Our target was an N-acetyltransferase domain-containing protein, or possibly one domain of it. The site ran across several strands and the neighbouring loops and helices, mixing hydrophobic side chains with polar and charged ones.

Target sequence: MSTLVEDNPAKHRFEILIDDALAGFTAYLARGEVLVFTHTEVDRSFQGKGVGSALMRETLDQIRARGTKVVPQCPFMAAFIDKHPEYADLVADLP

Starting antibody Fv: VH: EVQLVQSGAEVKKPGSSVKVSCKASGGTFSDFDISWVRQAPGQGLEWMGVISLYFDMINYAQKFQGRVTITADESTSTAYMELSSLRSEDTAVYYCARAPYPYGAFDSWGQGTLVTVSS VL: NFMLTQPHSVSESPGKTVTISCTRSSGKILYSIVQWYQQRPGSAPTTVIYEDDKRPSGVPDRFSGSIDSSSNSASLTISGLKTEDEADYYCQSLDWSVKEYVFGGGTKLTVL

This is the structural model for those sequences.
Amino acid sequence: MSTLVEDNPAKHRFEILIDDALAGFTAYLARGEVLVFTHTEVDRSFQGKGVGSALMRETLDQIRARGTKVVPQCPFMAAFIDKHPEYADLVADLP
Amino acid sequence: EVQLVQSGAEVKKPGSSVKVSCKASGGTFSDFDISWVRQAPGQGLEWMGVISLYFDMINYAQKFQGRVTITADESTSTAYMELSSLRSEDTAVYYCARAPYPYGAFDSWGQGTLVTVSS
Amino acid sequence: NFMLTQPHSVSESPGKTVTISCTRSSGKILYSIVQWYQQRPGSAPTTVIYEDDKRPSGVPDRFSGSIDSSSNSASLTISGLKTEDEADYYCQSLDWSVKEYVFGGGTKLTVL
């Protein structure tokens, strides 16, 4: 079983693939040096199996590596960051 | 295509409550965010709150906290908004509106329900 | 908390271009999402722009949206104005600090 999280800039989303099948995504809008995350979806057949957490973790790790910030307007990402404060430094300063 | 059909107009006395229904057809109701938005005569749009069925989450605008209750019945694909302790300034058209995900744009609106509060 | 300020009314002749502004009172509009709704008299609103500049299916390309970070404002631009464009227009954004939808006060567009 292979798991891959990768950015899809053409669709403005990070995708999680399990055995090359799209299992979920987190969509964003690029705003300068900030990514505004709008919507996260995990395929119902993969729910409850840690796929959402893996998507969030890998997405935020890749964002840290790029040196960008996030605005988590997506409740899924917001809740994940609340539970994993090691990612709180990635949240862009709002006003 | 998602369609939202609301219950009919109501006339209420001050101090009473009103419960407006919003029946959805099309799409997968368990994935919907259903918001309630009101519009007083000649006035703008005012968001009241949301029920997010996918996340099992309810959030109310601070202005209405304590007076508004939003519920849903998945077996009938129907959302409800109840507003209590009605006053004359609650006279408005009440809309339900659907977003395909939390805090997204409203891509479907009900036809509106006029609630008139008068003595 | 913030407010979205729109002009109360605008008017323009058929075939011309109109721009309706939406100014955010605090916080950076660039880091939020702006939607635009059209409401014809007696009807429910409909979306004409979402996520700042995107059009739903069926909305003509003469409707466009933009953001100006220097003035902290969003704009709805309608070119080739038609009489059926006469309506009320509302901008909307999110106040993430309290998790609320925030609407602008609305702009009445008259097509003369």
């Amino acid at each position: 079983m292979s798991t891959l999280v990768e950015d899809n800039p053409a669709k403005h989303r990070f995708e999680i693939l399990i055995d090359d099948a799209l299992a979920g995504f987190t969509a964003y809008l690029a705003r300068g040096e900030v990514l505004v995350f709008t919507h996260t979806e995990v395929d119902r057949s993969f729910q409850g199996k840690g796929v959402g957490s893996a998507l969030m973790r890998e997405t935020l790790d890749q964002i840290r590596a790029r040196g960008t910030k996030v605005v988590p307007q997506c409740p899924f990402m917001a809740a994940f960051i609340d539970k994993h404060p090691e990612y709180a430094d990635l949240v862009a300063d709002l006003p | 295509e998602v369609q939202l059909v609301q219950s009919g107009a109501e006339v209420k006395k001050p101090g009473s409550s009103v419960k407006v229904s919003c029946k959805a057809s099309g799409g997968t109701f368990s994935d919907f965010d259903i918001s309630w938005v009101r519009q007083a005569p000649g006035q703008g749009l005012e968001w009241m709150g949301v029920i997010s069925l996918y996340f099992d989450m309810i959030n109310y605008a601070q202005k209405f906290q304590g007076r508004v209750t939003i519920t849903a019945d998945e077996s009938t694909s129907t959302a409800y908004m109840e507003l209590s302790s009605l006053r004359s300034e609650d006279t408005a058209v009440y809309y339900c509106a659907r977003a395909p995900y939390p805090y997204g744009a409203f891509d479907s609106w009900g036809q509106g329900t006029l609630v008139t509060v008068s003595s | 908390n913030f407010m979205l300020t729109q002009p109360h009314s605008v008017s323009e002749s058929p075939g011309k271009t109109v721009t309706i502004s939406c100014t955010r009172s605090s916080g950076k509009i660039l880091y939020s999402i702006v939607q635009w709704y059209q409401q014809r008299p007696g009807s429910a609103p409909t979306t004409v722009i979402y996520e700042d500049d995107k059009r739903p299916s069926g909305v003509p390309d003469r409707f466009s949206g933009s953001i100006d970070s220097s003035s902290n404002s969003a704009s709805l631009t309608i070119s080739g104005l038609k009489t059926e464009d006469e309506a009320d227009y509302y901008c909307q954004s999110l106040d993430w600090s309290v998790k609320e939808y925030v609407f602008g006060g609305g702009t009445k567009l008259t097509v003369l």

All the structures and binding outcomes here were computed rather than measured. Numbering is sequential along each chain; antibody residues carry VH or VL, and the others belong to the target.

Trial 1 was VH D31A/VL E51H, and according to the model it decreased binding relative to the start. VH Asp31 had formed a salt bridge with Arg44, and VL Glu51 had rested against Leu29. The variant could not be placed reliably, so we cannot say which substitution mattered.

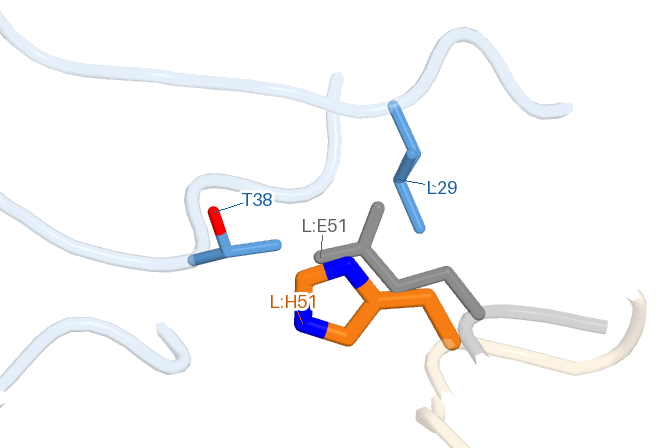
VL E51H near Leu29 and Thr38, with the old side chain gray, the new one orange and target residues blue. Only one of the repeated predictions is pictured each time, with dashes for its possible hydrogen bonds; a bond that most other predictions lack is treated as absent in the text.

In trial 2, once VH F55V was introduced, the predicted interaction stayed about as strong as the start's. The smaller valine lost the ring's contact with Phe76, while VH Tyr54 gained a hydrogen bond to the Val42 backbone. The Phe76 contact seemed dispensable, or at least replaceable.

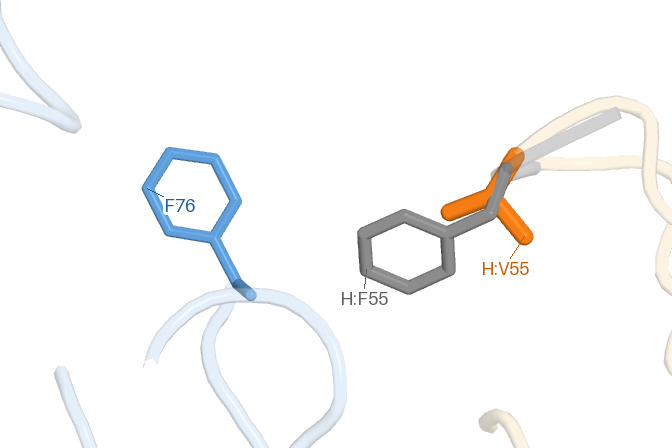
VH F55V beside target Phe76.

Trial 3, VH Y54R, gave modelled engagement comparable to the start. Tyrosine had packed against Gln47 and hydrogen-bonded to it. Arginine bonded to the Val42 backbone instead, but brought its positive charge near Arg44, so gains and costs may have cancelled.

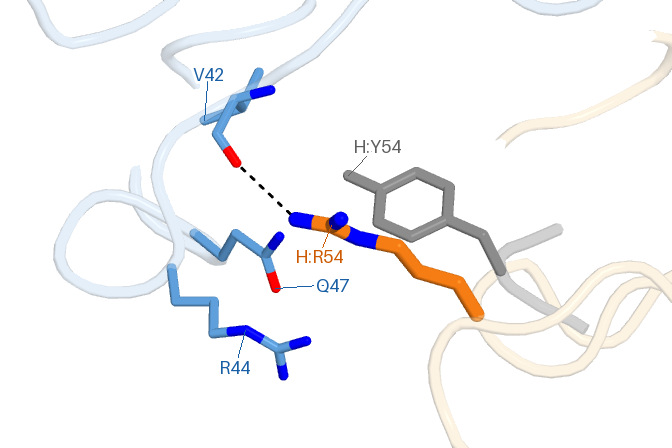
VH Y54R with target Val42, Arg44 and Gln47.

Trial 4, VH Y101F, underperformed the start in the predictions. Both rings lay against His39, and new contacts even appeared, from VH Tyr54 to the Val42 backbone and from VL Lys28 to Pro95. The contacts did not explain the cost of removing the hydroxyl.

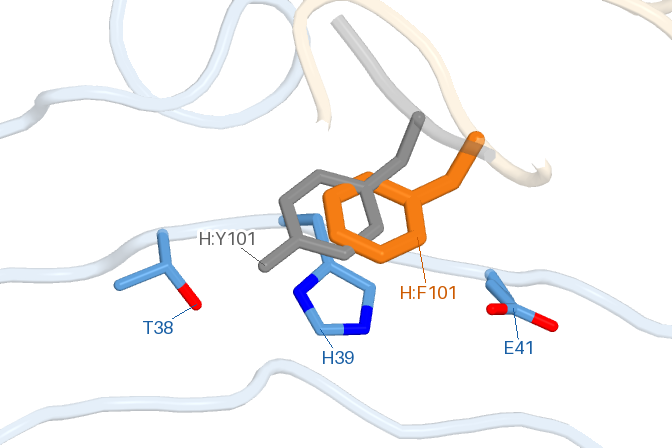
VH Y101F with target Thr38, His39 and Glu41.

Trial 5 paired VL G27V/L94N, which lowered computed binding. VL Val27 only grazed the target's Leu94 and Pro95. In CDR-L3, VL Asn94 kept little of the leucine's contact with Gln73, and VL Trp96 lost Pro72. Thinner packing there was a plausible cause, though neither substitution was tested alone.

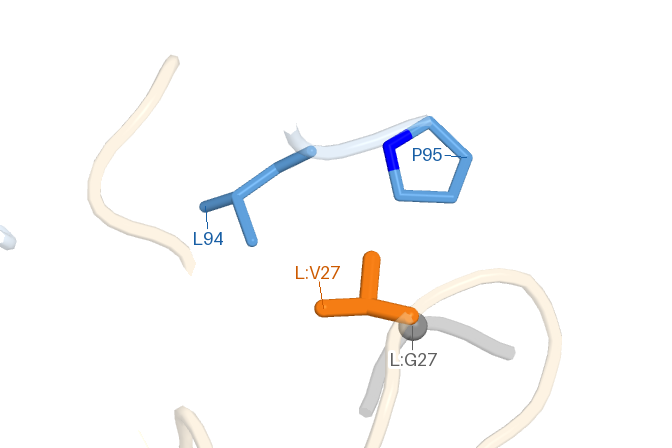
VL G27V near target Leu94 and Pro95.

With VL L30V/I33R in trial 6, the predicted interaction weakened sharply. VL Leu30 had leaned on Arg31, and VL Ile33 had covered Leu29, Val36 and Thr38. No dependable pose emerged. A charged arginine probably suited that largely hydrophobic strand surface poorly, although shortening the leucine may also have contributed.

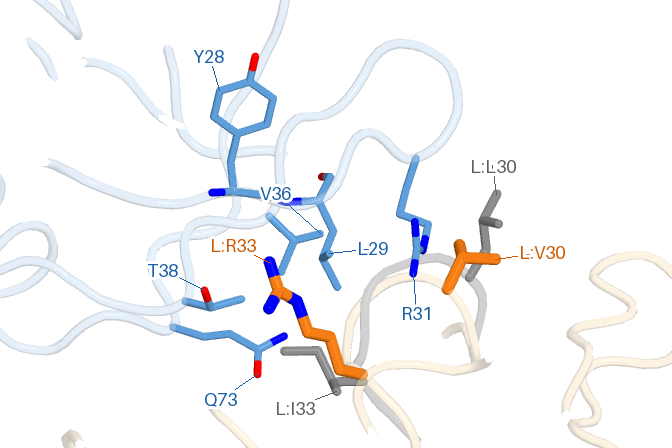
VL L30V/I33R laid onto the earlier pose, near target Leu29, Arg31, Val36 and Thr38.

In trial 7, VL W96L/S97T improved modelled engagement over the start and became the best design so far. The tryptophan had touched Pro72, Gln73 and Ala78, whereas leucine kept only Gln73. Neither serine nor threonine at VL 97 held a steady contact. The contacts left this gain unexplained, and both substitutions went forward.

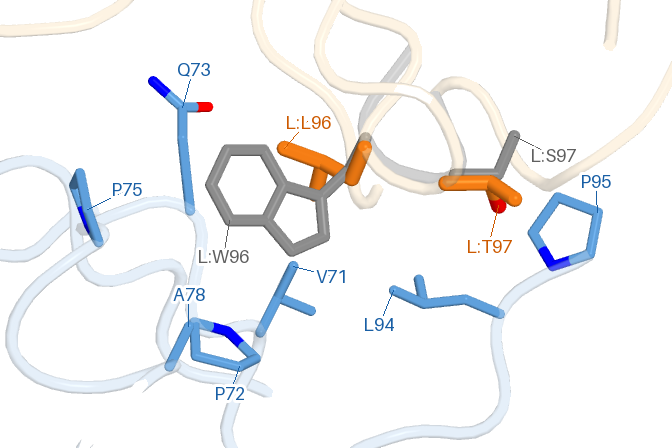
VL W96L/S97T near target Pro72, Gln73 and Ala78.

Trial 8 added VL K99F, which was predicted to outperform that design and was kept. Lysine had made no lasting contact, but phenylalanine settled against Gln73, Pro75 and Ala78. This single CDR-L3 substitution probably helped by covering the nonpolar proline and alanine at the start of a helix.

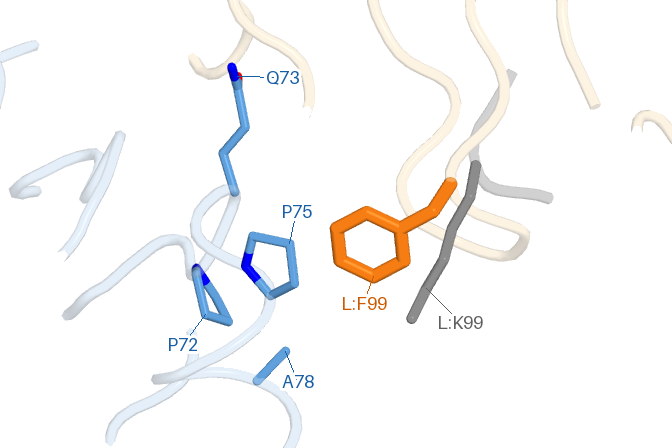
VL K99F with target Pro72, Gln73, Pro75 and Ala78.

Trial 9 was VH Y101L/VL E51I, and in the model it greatly decreased binding relative to the best design so far. VL Ile51 still met Leu29, but VH Leu101 hardly reached His39, and the pose shifted. VL Leu96 gained Pro72, while VH Tyr54 lost its hydrogen bond to Gln47 and both VH Pro102 and VH Tyr103 left Pro75. The pair apparently disturbed how the whole antibody sat.

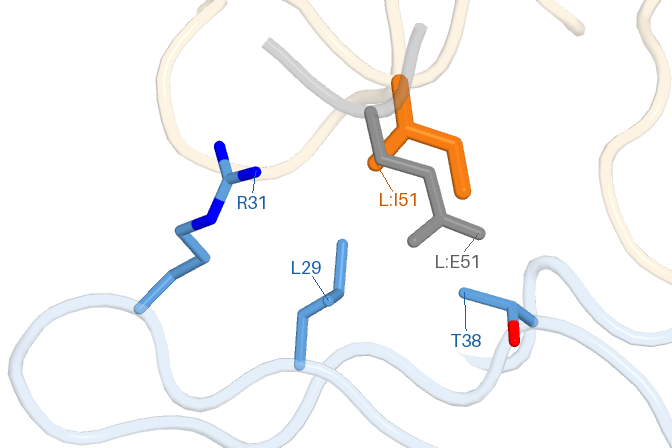
VL E51I with target Leu29, Arg31 and Thr38.

After VL L94I in trial 10, the expected interaction persisted much as before, and the leucine stayed. Isoleucine merely brushed Gln73, where leucine had packed against it. Loosening this contact seemed tolerable, at least with a side chain that remained hydrophobic.

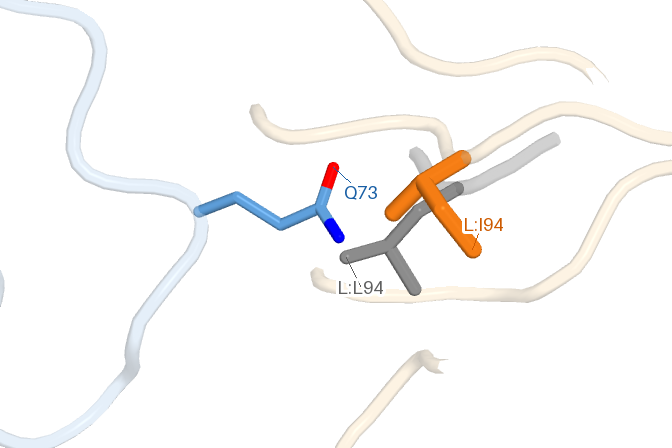
VL L94I beside target Gln73.

Trial 11, VH Y103F/VL L30F, reduced predicted engagement against the best design so far. VH Tyr103 had rested on Pro75, but phenylalanine only skimmed it and Gln73. VL Phe30 kept the Arg31 contact and VL Tyr31 joined it, while VL Glu51 lost Leu29. Either loss of packing could have been responsible.

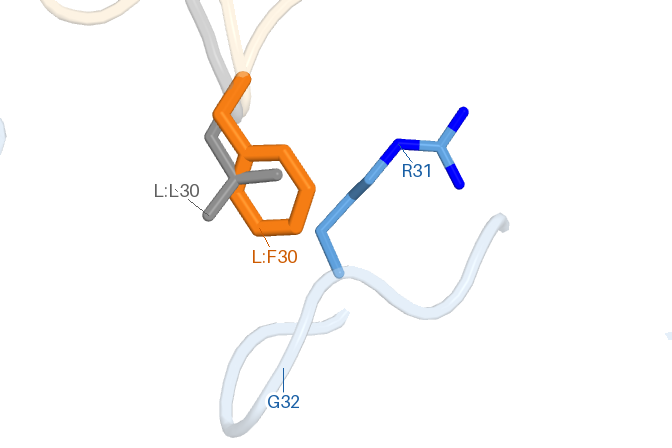
VL L30F near target Arg31 and Gly32.

Trial 12, VL D52N, fell far below the best design so far in predicted binding. The CDR-L2 aspartate had formed a salt bridge with Arg31, and with asparagine the model found no reliable placement. These side chains are nearly the same size, which points to the negative charge as the important feature.

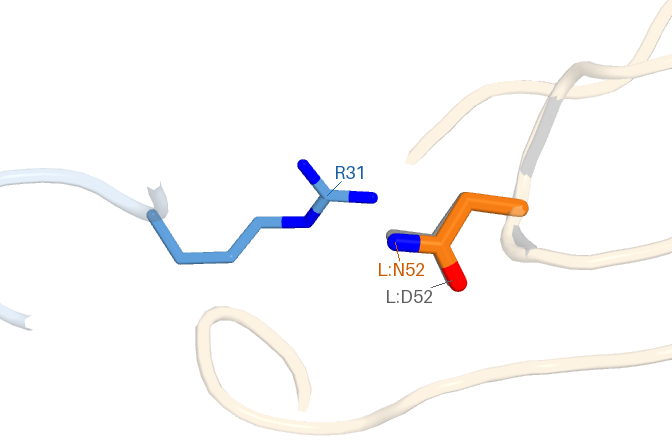
VL D52N laid onto the earlier pose, beside target Arg31.

Trial 13 combined VH Y101F/VL L96W, which increased computed binding, and both were carried forward. VH Phe101 touched Thr38 as well as His39. Where leucine had reached only Gln73, the restored VL Trp96 spanned the target's Val71, Pro72, Gln73, Val91 and Leu94. VL Phe99 also gained Cys74, while VH Phe55 lost Phe76.

Notice that VH Y101F alone had fared worse, and that this tryptophan had earlier been removed in a successful pair. Perhaps it fitted differently beside VL Thr97 and VL Phe99, but this trial did not isolate its contribution.

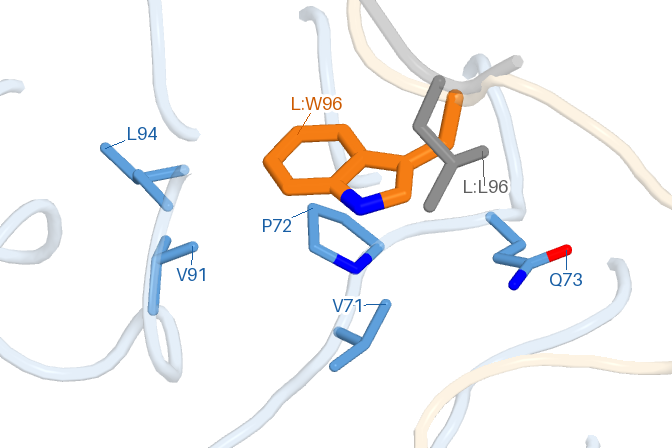
VL L96W with target Val71, Pro72, Gln73, Val91 and Leu94.

Once VH D31N/F101Y was introduced in trial 14, the predicted interaction held roughly level, and neither substitution was kept. VH Asn31 had only a glancing contact with Arg44 in place of the salt bridge, and VH Tyr101 retained Thr38 and His39. Neither that charge nor the hydroxyl appeared decisive here, unless their effects cancelled.

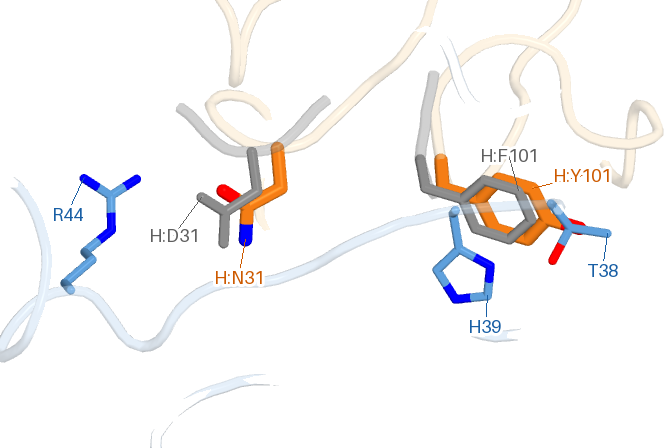
VH D31N/F101Y with target Thr38, His39 and Arg44.

Trial 15, VL L30M, left modelled engagement comparable to the best design so far, which kept its leucine. Methionine traded packing against Arg31 for light touches on Arg31 and Gly32, suggesting some latitude at this CDR-L1 position.

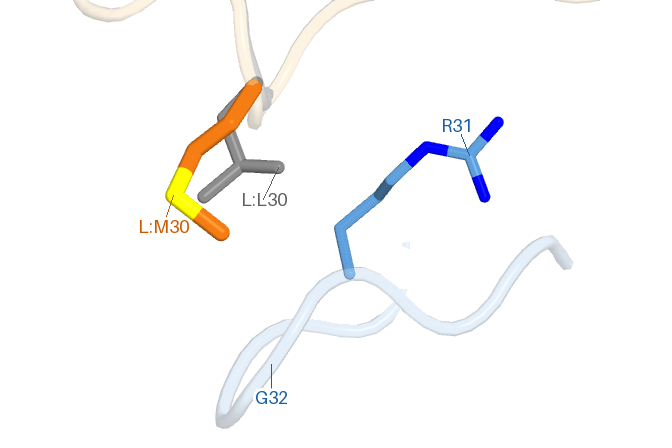
VL L30M near target Arg31 and Gly32.

Trial 16, VH D33A, outperformed the best design so far in the predictions and replaced it. Neither residue at this CDR-H1 position steadily touched the target, although the VL Glu51 backbone gained a hydrogen bond to Arg31. Removing a charge may have helped indirectly, but the contacts did not show how.

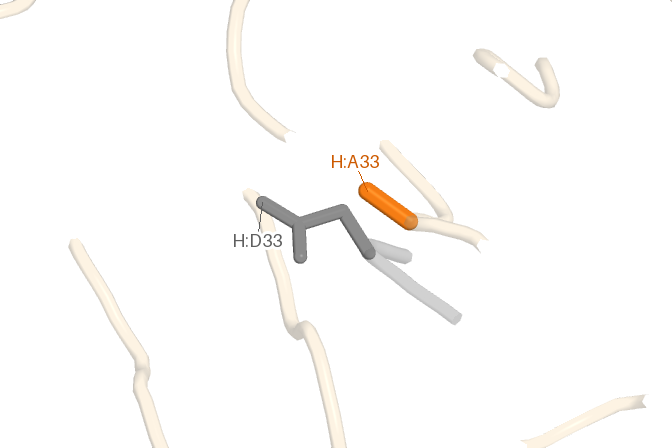
VH D33A, with no target residue close enough to be drawn.

Trial 17 was VL W96Y/F99L, which decreased binding according to the model and was set aside. VL Tyr96 kept the tryptophan's partners except Val91, while VL Leu99 held Pro75 but lost Gln73, Cys74 and Ala78. VH Met57 gained Pro75, and the VL Glu51 backbone bond to Arg31 disappeared. Together, the smaller side chains probably covered this surface less well.

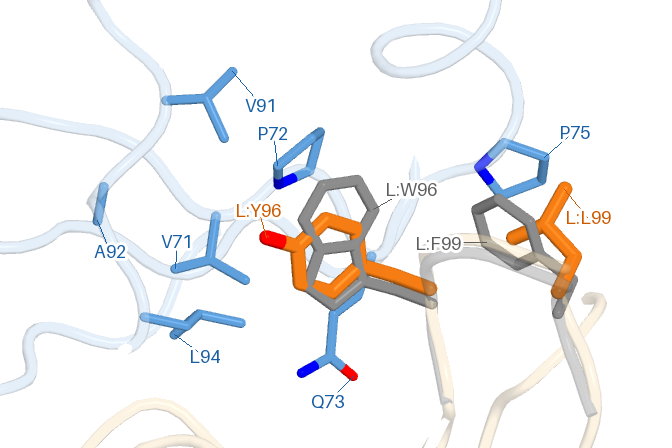
VL W96Y/F99L near target Val71, Pro72, Gln73, Pro75 and Val91.

The best design overall was therefore that of trial 16, with predicted binding far better than the start's. It carried VH D33A/Y101F and VL S97T/K99F.

Final sequence: VH: EVQLVQSGAEVKKPGSSVKVSCKASGGTFSDFAISWVRQAPGQGLEWMGVISLYFDMINYAQKFQGRVTITADESTSTAYMELSSLRSEDTAVYYCARAPFPYGAFDSWGQGTLVTVSS VL: NFMLTQPHSVSESPGKTVTISCTRSSGKILYSIVQWYQQRPGSAPTTVIYEDDKRPSGVPDRFSGSIDSSSNSASLTISGLKTEDEADYYCQSLDWTVFEYVFGGGTKLTVL

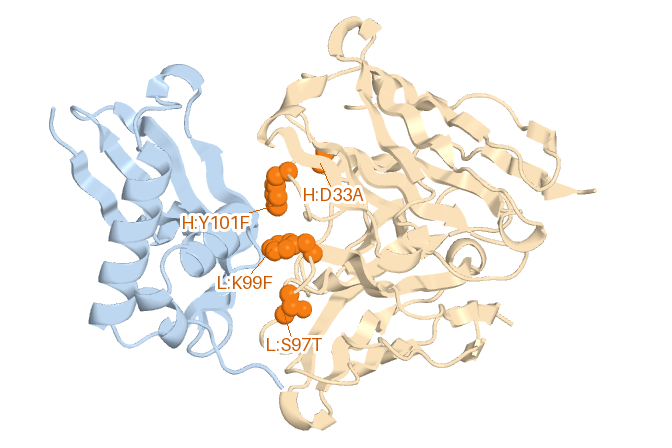
The final complex, with the target pale blue, the binder pale orange and side chains that differ from the start as orange spheres.

So what did this target want from a binder? Most clearly, the predictions favored a negative charge at VL 52 facing Arg31, and a phenylalanine at VL 99 over Gln73 to Pro75 and Ala78. Alongside that ring, the best designs had tryptophan at VL 96, reaching from Val71 to Val91. Paired substitutions also suggested keeping a hydrophobic side chain at VL 33 against Leu29 and Val36, an aliphatic one at VL 94 by Gln73, and tyrosine at VH 103 on Pro75. At VH 101, an aromatic ring against His39 appeared preferable, with the choice of ring depending on context. At VH 33, alanine was favored over aspartate despite making no steady contact.

There was more freedom at VH 54, VH 55 and VL 30. The predictions argued against neutralizing VL Asp52 and, less certainly because the substitutions came in pairs, against putting arginine at VL 33, removing the ring at VH 101, replacing VL Glu51, or shrinking VL Trp96 and VL Phe99 together.